The starting design is a nanobody that sits across a set of strands in bacterial peptide deformylase, using all three CDRs and part of its framework.

Target sequence: MAILKIARMGHPVLKCKADAVKDPTAPEIQHLINDMRETMADAGGVGLAAPQVHVPLRLVIFEIPETRLGEDHETTEELVSQVLINPIVKPRSEELTGGWEGCLSVPELRGAVPRHTNIHYQGVDEKGTLIDREAHGFHARVVQHECDHLDGVLYPMRMTNLTSLHYISEMRFNSGDLPPIGTS

Starting nanobody: QVQLQESGGGSVQAGGSLKLSCAASGRLPDGYPMGWFRQAPGQDREFVATILWDDVTNYADSVKGRFTISRDNAKNTGYLQMNSLKPEDTAVYYCAAAPRRRSSSLRNDYYWGQGTQVTVSS

Modelled complex:
Amino acid sequence: MAILKIARMGHPVLKCKADAVKDPTAPEIQHLINDMRETMADAGGVGLAAPQVHVPLRLVIFEIPETRLGEDHETTEELVSQVLINPIVKPRSEELTGGWEGCLSVPELRGAVPRHTNIHYQGVDEKGTLIDREAHGFHARVVQHECDHLDGVLYPMRMTNLTSLHYISEMRFNSGDLPPIGTS
Amino acid sequence: QVQLQESGGGSVQAGGSLKLSCAASGRLPDGYPMGWFRQAPGQDREFVATILWDDVTNYADSVKGRFTISRDNAKNTGYLQMNSLKPEDTAVYYCAAAPRRRSSSLRNDYYWGQGTQVTVSS
Repeated sequence: MAILKIARMGHPVLKCKADAVKDPTAPEIQHLINDMRETMADAGGVGLAAPQVHVPLRLVIFEIPETRLGEDHETTEELVSQVLINPIVKPRSEELTGGWEGCLSVPELRGAVPRHTNIHYQGVDEKGTLIDREAHGFHARVVQHECDHLDGVLYPMRMTNLTSLHYISEMRFNSGDLPPIGTS
Repeated sequence: QVQLQESGGGSVQAGGSLKLSCAASGRLPDGYPMGWFRQAPGQDREFVATILWDDVTNYADSVKGRFTISRDNAKNTGYLQMNSLKPEDTAVYYCAAAPRRRSSSLRNDYYWGQGTQVTVSS
């Protein structure tokens, strides 16, 4: 198990489309997932995509705190990181919600990012387990954020109001209000 | 409730072919994820192949190039074409399909079939 180096915005590995994972159960995939889990925990993140650790594969991990799952919550399985391999993400509607995002590959910054409020996603986990989920709110935001990495997209590229991009250290001088969603 | 029924198993000599079918009774949305898993005596159930939206597929390395997963949404049926069979492919093969889950659940519950025996003799 290892703490992997995290690629930062500007590195070529973050700019390209990642390759599909051929066998989600392969030993090298298991090893990568374990290293990514340790790397994410060490960095204090809630999501990590394989390109962020210099591995251009369509594999993401994420954790959704029980308090952020919403009122339809059914289980306690949220206590472990989730693995999503070869994901397909589709919006369930055109509704967008703004929210603050940060990224381990864009250190010290935050920005307000519009995301689809409701999504539908499929994929497999590290055992080949089938995943077919509808998600909303924070869950949907995290999945969209992480899966964008697989297509070379970082959150600043999704921002519609760049004046909300700022250093975390400057948050104390701001109200925290989200800017309007859309073209302004 | 969805019920899955496998068919097409049987005995074949090494190098032969079989095609498994998995018929679903009940309503599944188009593009539902489905997959095949197998279990040999004394071993854990292992992943074989899956098919997702837009025919995105995943295969275990042990079956790469020999097995092909497919489905026919009109018949509500999935398939596993198994070519160049080897004795180590001998197992009970299970079909699985994922129910759609809302955001409050991260569980990966499956509908499972009863299994169909595949025996490959040398």

Numbering runs sequentially along each chain, without an antibody scheme. All structures here are predictions, and every outcome comes from scoring their interfaces rather than from experiment.

At the centre, binder P33, T50 and A98 gather around target L130. CDR2 covers target I88, K90 and Q122, while CDR3 pairs its backbone with target D132 and E134 and reaches an acidic loop around D72. Each variant is made from, and compared with, the reference, meaning the best design so far.

## Variant 1: L106F

Q: In CDR3, L106 rests against target E77, Q82 and R133. What does the larger ring of L106F do?

A: Predicted affinity is about the same, so the reference stays. F106 touches target V80, R133 and H139 but loses backbone hydrogen bonds to E77 and R133, apparently an even trade.

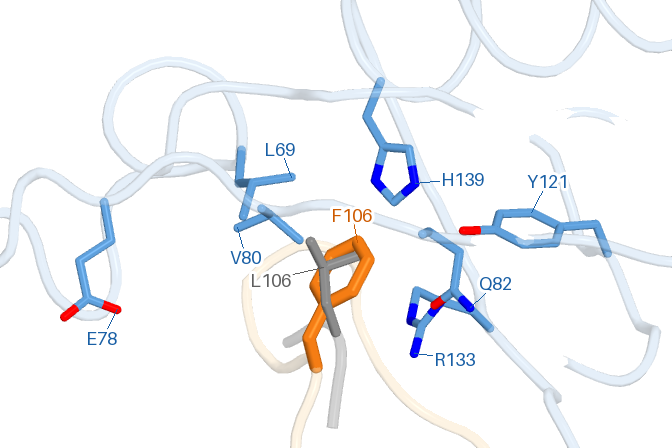
L106F near target V80, Q82, R133 and H139, with the old side chain gray, the new one orange and target residues blue. Only one of the repeated predictions is pictured each time, with dashes for its possible hydrogen bonds; a bond that most other predictions lack is treated as absent in the text.

## Variant 2: W53P

Q: W53 in CDR2 lies over target I88, K90, H120, Y121 and Q122, and its backbone hydrogen-bonds to Q122. How does W53P fare?

A: It is predicted to impair binding and is dropped. P53 reaches only target I88 and Q122, and the hydrogen bond disappears. Proline restricts the backbone and has no amide hydrogen, which may matter more than its smaller size.

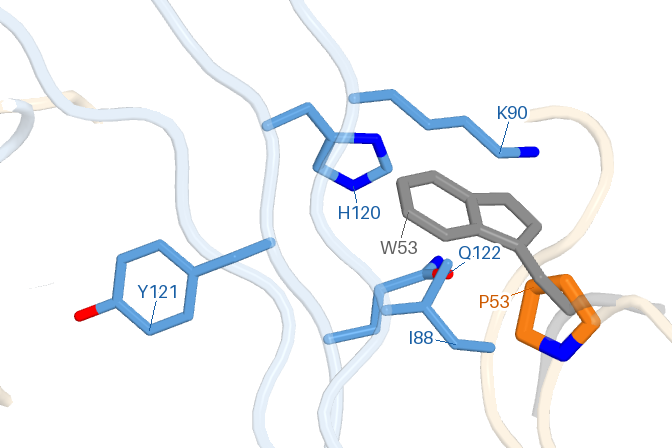
W53P beside target I88, K90, H120, Y121 and Q122.

## Variant 3: L52E+R102K

Q: L52 in CDR2 sits against target G123, while R102 in CDR3 only grazes target D72 and E134. What follows from L52E+R102K?

A: Predicted affinity is far lower, and the pair is discarded. The nanobody cannot be placed reliably, so its new contacts are unknown. Burying a charge at position 52 seems a likelier cause than the conservative lysine swap, but neither is tested alone.

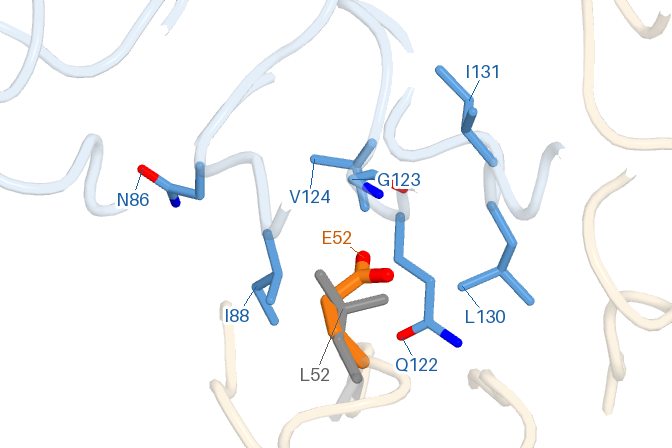
L52E laid onto the reference pose, near target I88, G123, V124 and L130.

## Variant 4: P33E+M34Q

Q: In CDR1, P33 nestles against target Q122, L130 and D132, and its neighbour M34 hardly reaches target L130. What is the effect of P33E+M34Q?

A: Predicted affinity decreases sharply, and the reference stands. No dependable pose emerges. A glutamate between a leucine and an aspartate could suffer both burial and repulsion, though M34Q might also disturb the nanobody's core.

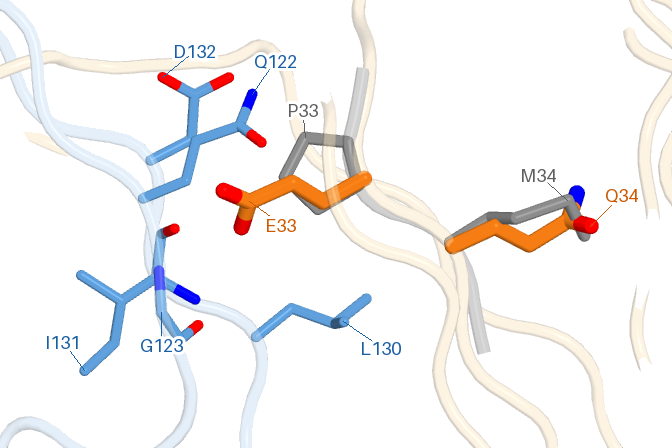
P33E+M34Q superimposed on the reference pose, with target Q122, L130 and D132.

## Variant 5: W53M+Y110N

Q: Binder W53 covers the target patch around I88 and Q122. Y110 in CDR3 contacts target T129 and L130 and hydrogen-bonds to the L130 backbone. How does W53M+Y110N compare?

A: It is superior by the score and becomes the reference. M53 retains the tryptophan's contacts except target Y121, N110 keeps the bond to target L130, and binder L52 gains target I88. Flexible methionine may let CDR2 settle more closely, but the credit cannot be divided between the mutations.

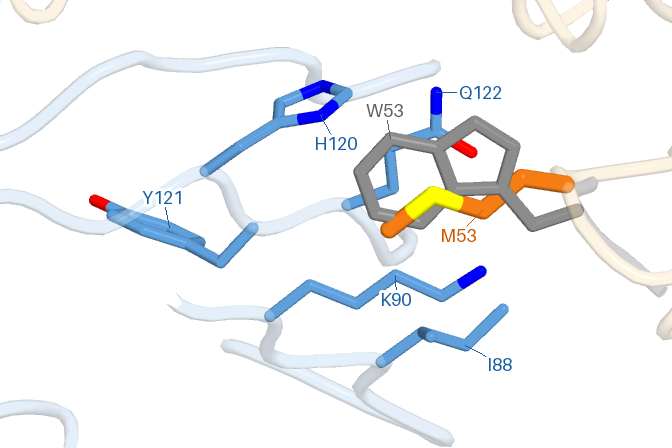
W53M among target I88, K90, H120, Y121 and Q122.

## Variant 6: S103G

Q: S103 in CDR3 pairs backbone to backbone with target E134 and touches A135. Does removing its side chain with S103G matter?

A: The mutation is predicted to be tolerated, though it is not kept. G103 only skims target D72 and H136, while binder R102 now leans on target E134, perhaps compensating.

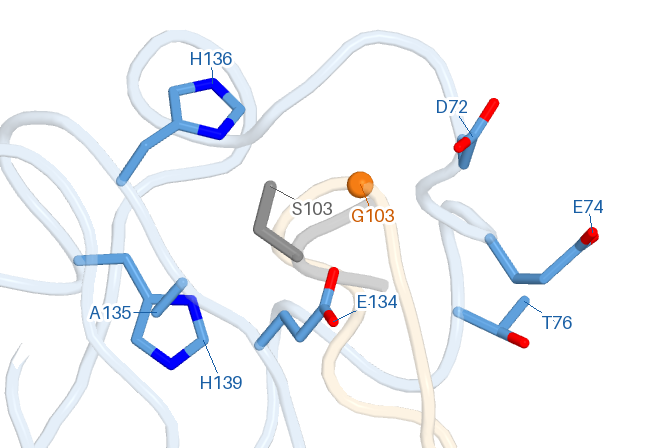
S103G near target D72, E134, A135 and H136.

## Variant 7: P33W+S103H

Q: Binder P33 meets target Q122, L130 and D132, and binder S103 lies along target E134 and A135. What happens when P33W+S103H enlarges both?

A: The pair is predicted to be severely damaging and is rejected. W33 adds a hydrogen bond to target Q122, H103 keeps the backbone pairing, and binder M53 loses target H120. These contacts do not explain so large a drop, although tryptophan may crowd the centre.

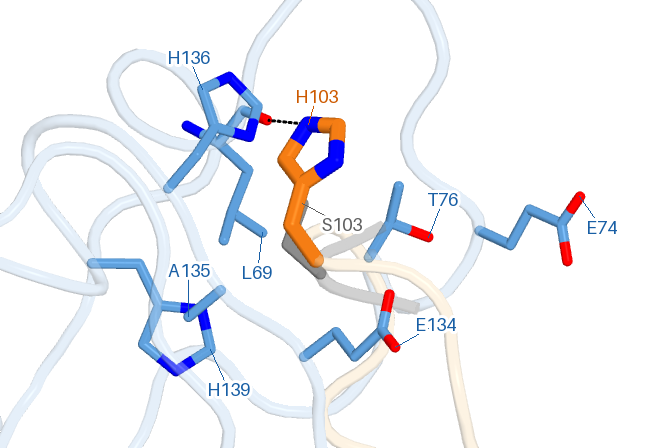
S103H with target E134, A135, H136 and H139.

## Variant 8: S105K

Q: S105 in CDR3 makes only glancing contact with target R133. What does a positive charge, S105K, bring?

A: Predicted affinity is essentially unchanged, and serine stays. K105 forms a salt bridge with target E74, but on an exposed loop this may only just repay the cost of shedding water.

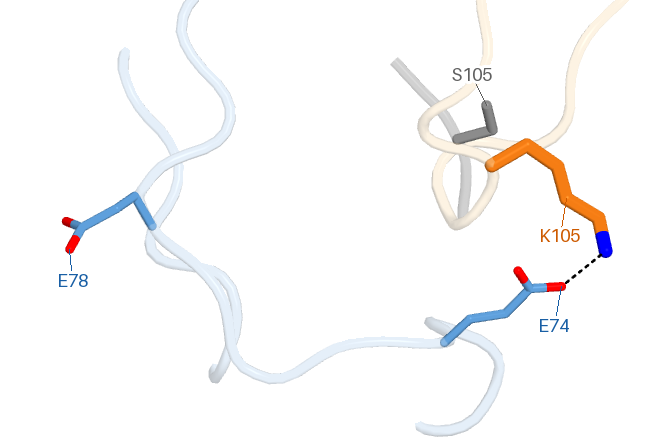
S105K near target E74 and E78.

## Variant 9: S104G

Q: In the current reference, S104 in CDR3 just brushes target E74. How does S104G perform?

A: It is level by the score and is not adopted. G104 lies loosely near target L69, H73, E74 and E134, suggesting that the serine contributes little.

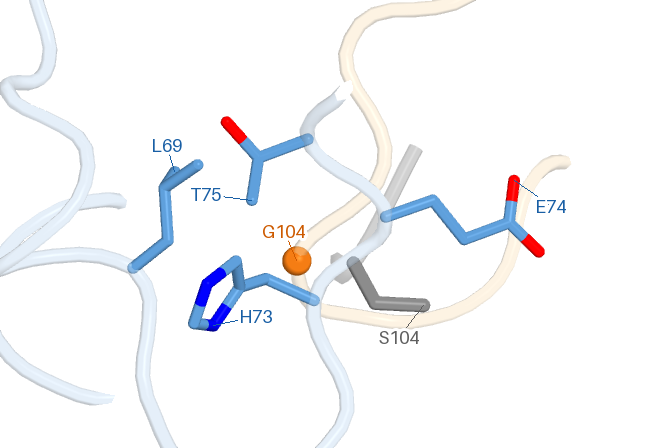
S104G beside target L69, H73, E74 and T75.

## Variant 10: P33Q+S103K

Q: Binder P33 fits against target Q122, L130 and D132, while binder S103 pairs with target E134. What comes of the long polar side chains in P33Q+S103K?

A: Predicted affinity is lower, so neither is kept. Q33 hydrogen-bonds to the backbone of target G123 and I131, K103 shifts to target D72, and binder R101 loses its backbone pairing with target D132. Since every variant replacing P33 scores lower, its compact ring probably matters, though each carries a second mutation.

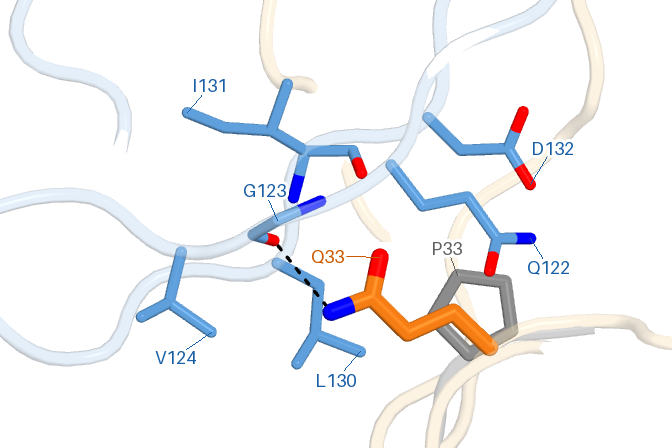
P33Q among target Q122, G123, L130, I131 and D132.

## Variant 11: N58M

Q: N58 in CDR2 touches target P24 and hydrogen-bonds to N86. What results when N58M makes this position nonpolar?

A: Predicted affinity increases, and N58M joins W53M+Y110N in the reference. M58 gives up the hydrogen bond but lies against target P24, N86 and V124. Covering the nonpolar proline and valine is probably worth more than a bond that water could also supply.

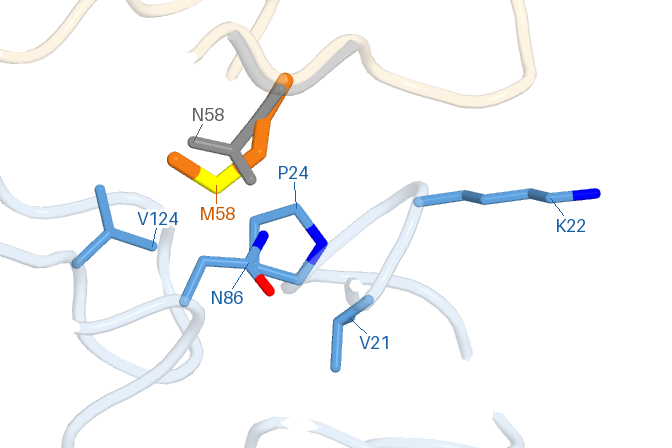
N58M with target P24, N86 and V124.

## Variant 12: Y59L+N108D

Q: Y59 in CDR2 now scarcely meets target K22 and D23. N108 in CDR3 touches target T129 and hydrogen-bonds to R133. Where does Y59L+N108D land?

A: Predicted affinity holds steady, as does the reference. L59 makes a backbone hydrogen bond with target K22, and D108 forms a salt bridge with target R133 while leaving T129. Exchanging one polar link to that arginine for another may offer little net gain.

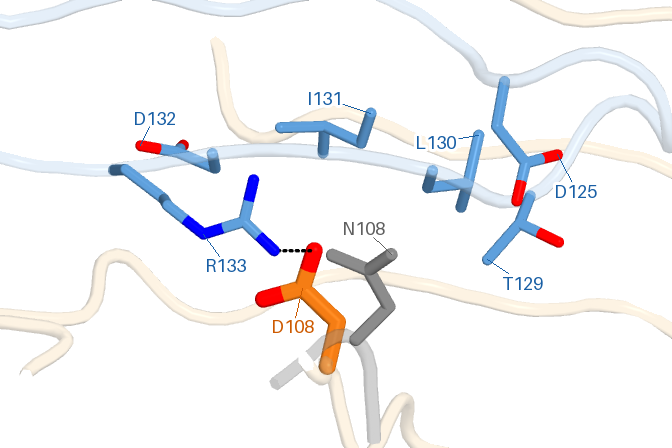
N108D near target D125, T129 and R133.

## Variant 13: M53D+P99K

Q: Binder M53 covers target I88, K90, H120 and Q122, whereas P99 in CDR3 only grazes target D132. What do the two charges of M53D+P99K do?

A: They are predicted to be tolerated but are not carried forward. D53 forms a salt bridge with target K90 and retains the backbone bond to Q122. K99 stays marginal, and binder R101 loses its backbone pairing. The bridge may offset lost packing, and the contrast with proline suggests that the backbone bond at position 53 matters.

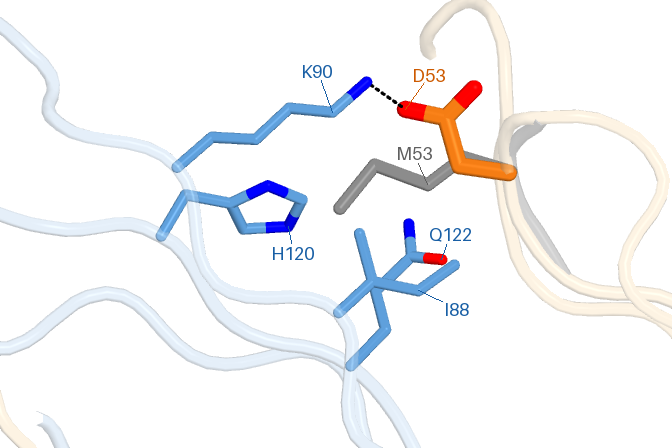
M53D beside target I88, K90, H120 and Q122.

## Variant 14: R107G+N110D

Q: In this reference, binder R107 lightly touches target E74, E77 and R133, and binder N110 only skims target T129 and L130. How does R107G+N110D turn out?

A: The score shows no clear difference, and the reference remains. G107 has no consistent target contact, D110 stays peripheral, and binder L106 loses target Q82 and R133. This stretch of CDR3 seems able to loosen at little cost.

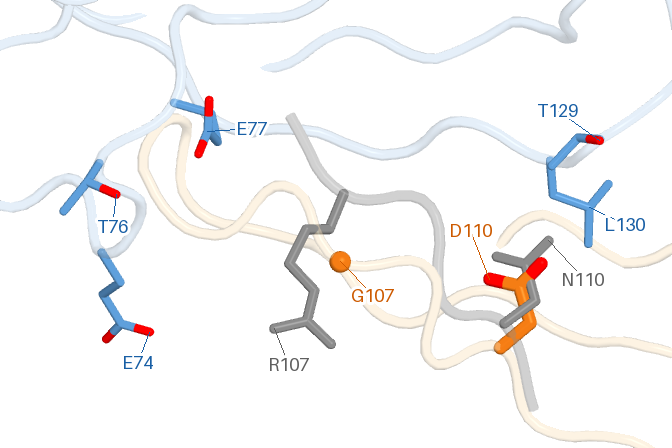
R107G+N110D with target E74, E77, T129 and L130.

## Variant 15: Y32F+S103T

Q: Y32 in CDR1 hardly engages target Q122 and D132. Binder S103 now hydrogen-bonds with target E134, H136 and H139. What does Y32F+S103T change?

A: Predicted affinity is similar, and the pair is set aside. F32 remains at the fringe, while T103 rests on target H136 without the serine's bonds. A new bond from binder S104 to the backbone of target L69 may partly compensate.

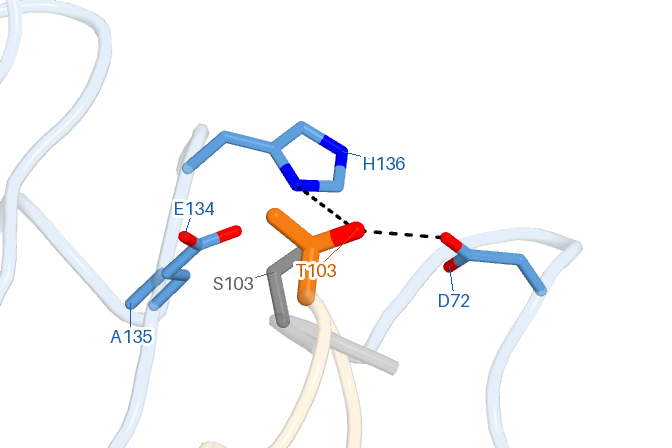
S103T near target D72, E134, A135 and H136.

## Variant 16: A96S

Q: A96, at the base of CDR3, is just within reach of target L130. Does adding a hydroxyl through A96S make a difference?

A: The mutation is predicted to be neutral, so alanine stays. S96 touches target L130 just as faintly, and its hydroxyl apparently finds no target partner.

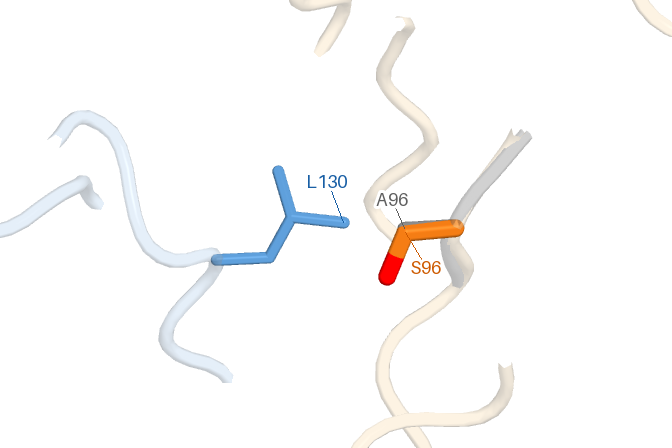
A96S beside target L130.

## Variant 17: D54Q

Q: D54 in CDR2 forms a salt bridge with target K90. What happens when D54Q removes the charge?

A: Predicted affinity hardly moves, and the reference is retained. Q54 only brushes target I88 and K90. The bridge seems to add little, perhaps because water competes for both charges.

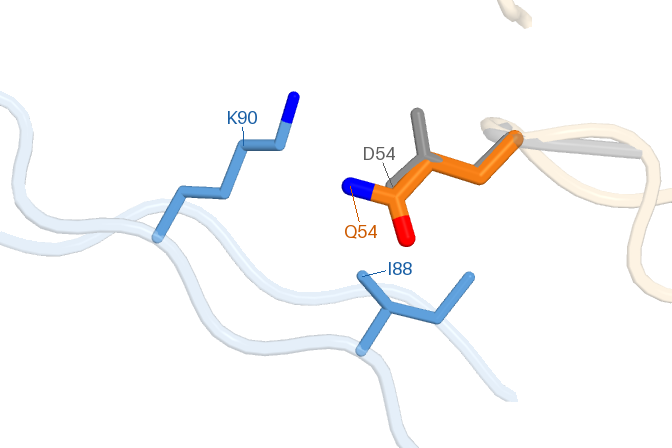
D54Q with target I88 and K90.

## Variant 18: D54S+S104R

Q: Binder D54 pairs with target K90, and binder S104 now rests on target D72 and H73. How does D54S+S104R compare?

A: It is comparable by the score and is not taken up. S54 loses the bridge, while R104 lies along target D72, H73 and E74 without forming one. Proximity to acidic residues appears insufficient to make an arginine useful here.

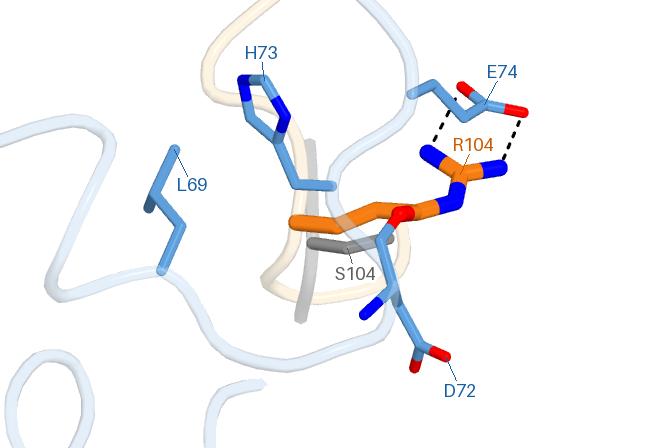
S104R near target L69, D72, H73 and E74.

## The resulting design

The best design carries W53M+N58M+Y110N. Its modelled interface is confident, and its predicted affinity is far higher than that of the starting nanobody.

Final sequence: QVQLQESGGGSVQAGGSLKLSCAASGRLPDGYPMGWFRQAPGQDREFVATILMDDVTMYADSVKGRFTISRDNAKNTGYLQMNSLKPEDTAVYYCAAAPRRRSSSLRNDNYWGQGTQVTVSS

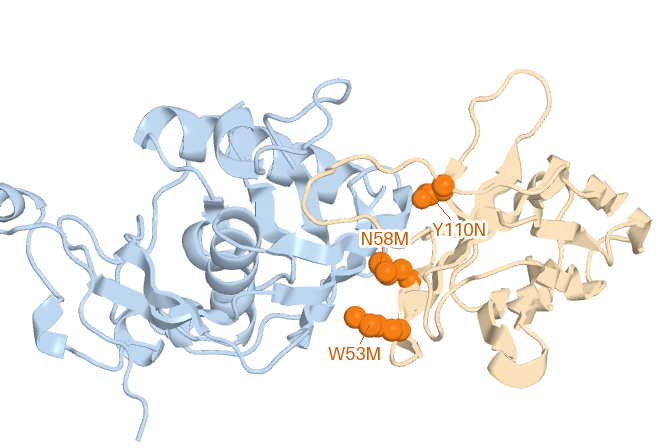
The final complex, with the target pale blue, the binder pale orange and the side chains of W53M+N58M+Y110N as orange spheres.

The predictions favor a compact, largely nonpolar centre, with binder P33, T50, L52 and A98 over target G123, V124 and L130, flanked by framework F37 and F47. They favor methionine at binder position 58, against target P24 and V124, the only gain traced to a single mutation. At position 53 they favor a residue that preserves the backbone bond to target Q122, with methionine predicted to be advantageous alongside Y110N.

In CDR3, the best model uses R100 for salt bridges to target D132 and E134, and the backbones of binder R101 and S103 to pair with that strand. Extra positive charge toward the target's acidic loop brings no predicted benefit, and binder positions 54 and 104 accept varied side chains. The changes to avoid, by these predictions, are proline at binder position 53 and, judging only from paired mutations, glutamate at 52 or charged, long polar or bulky replacements for P33.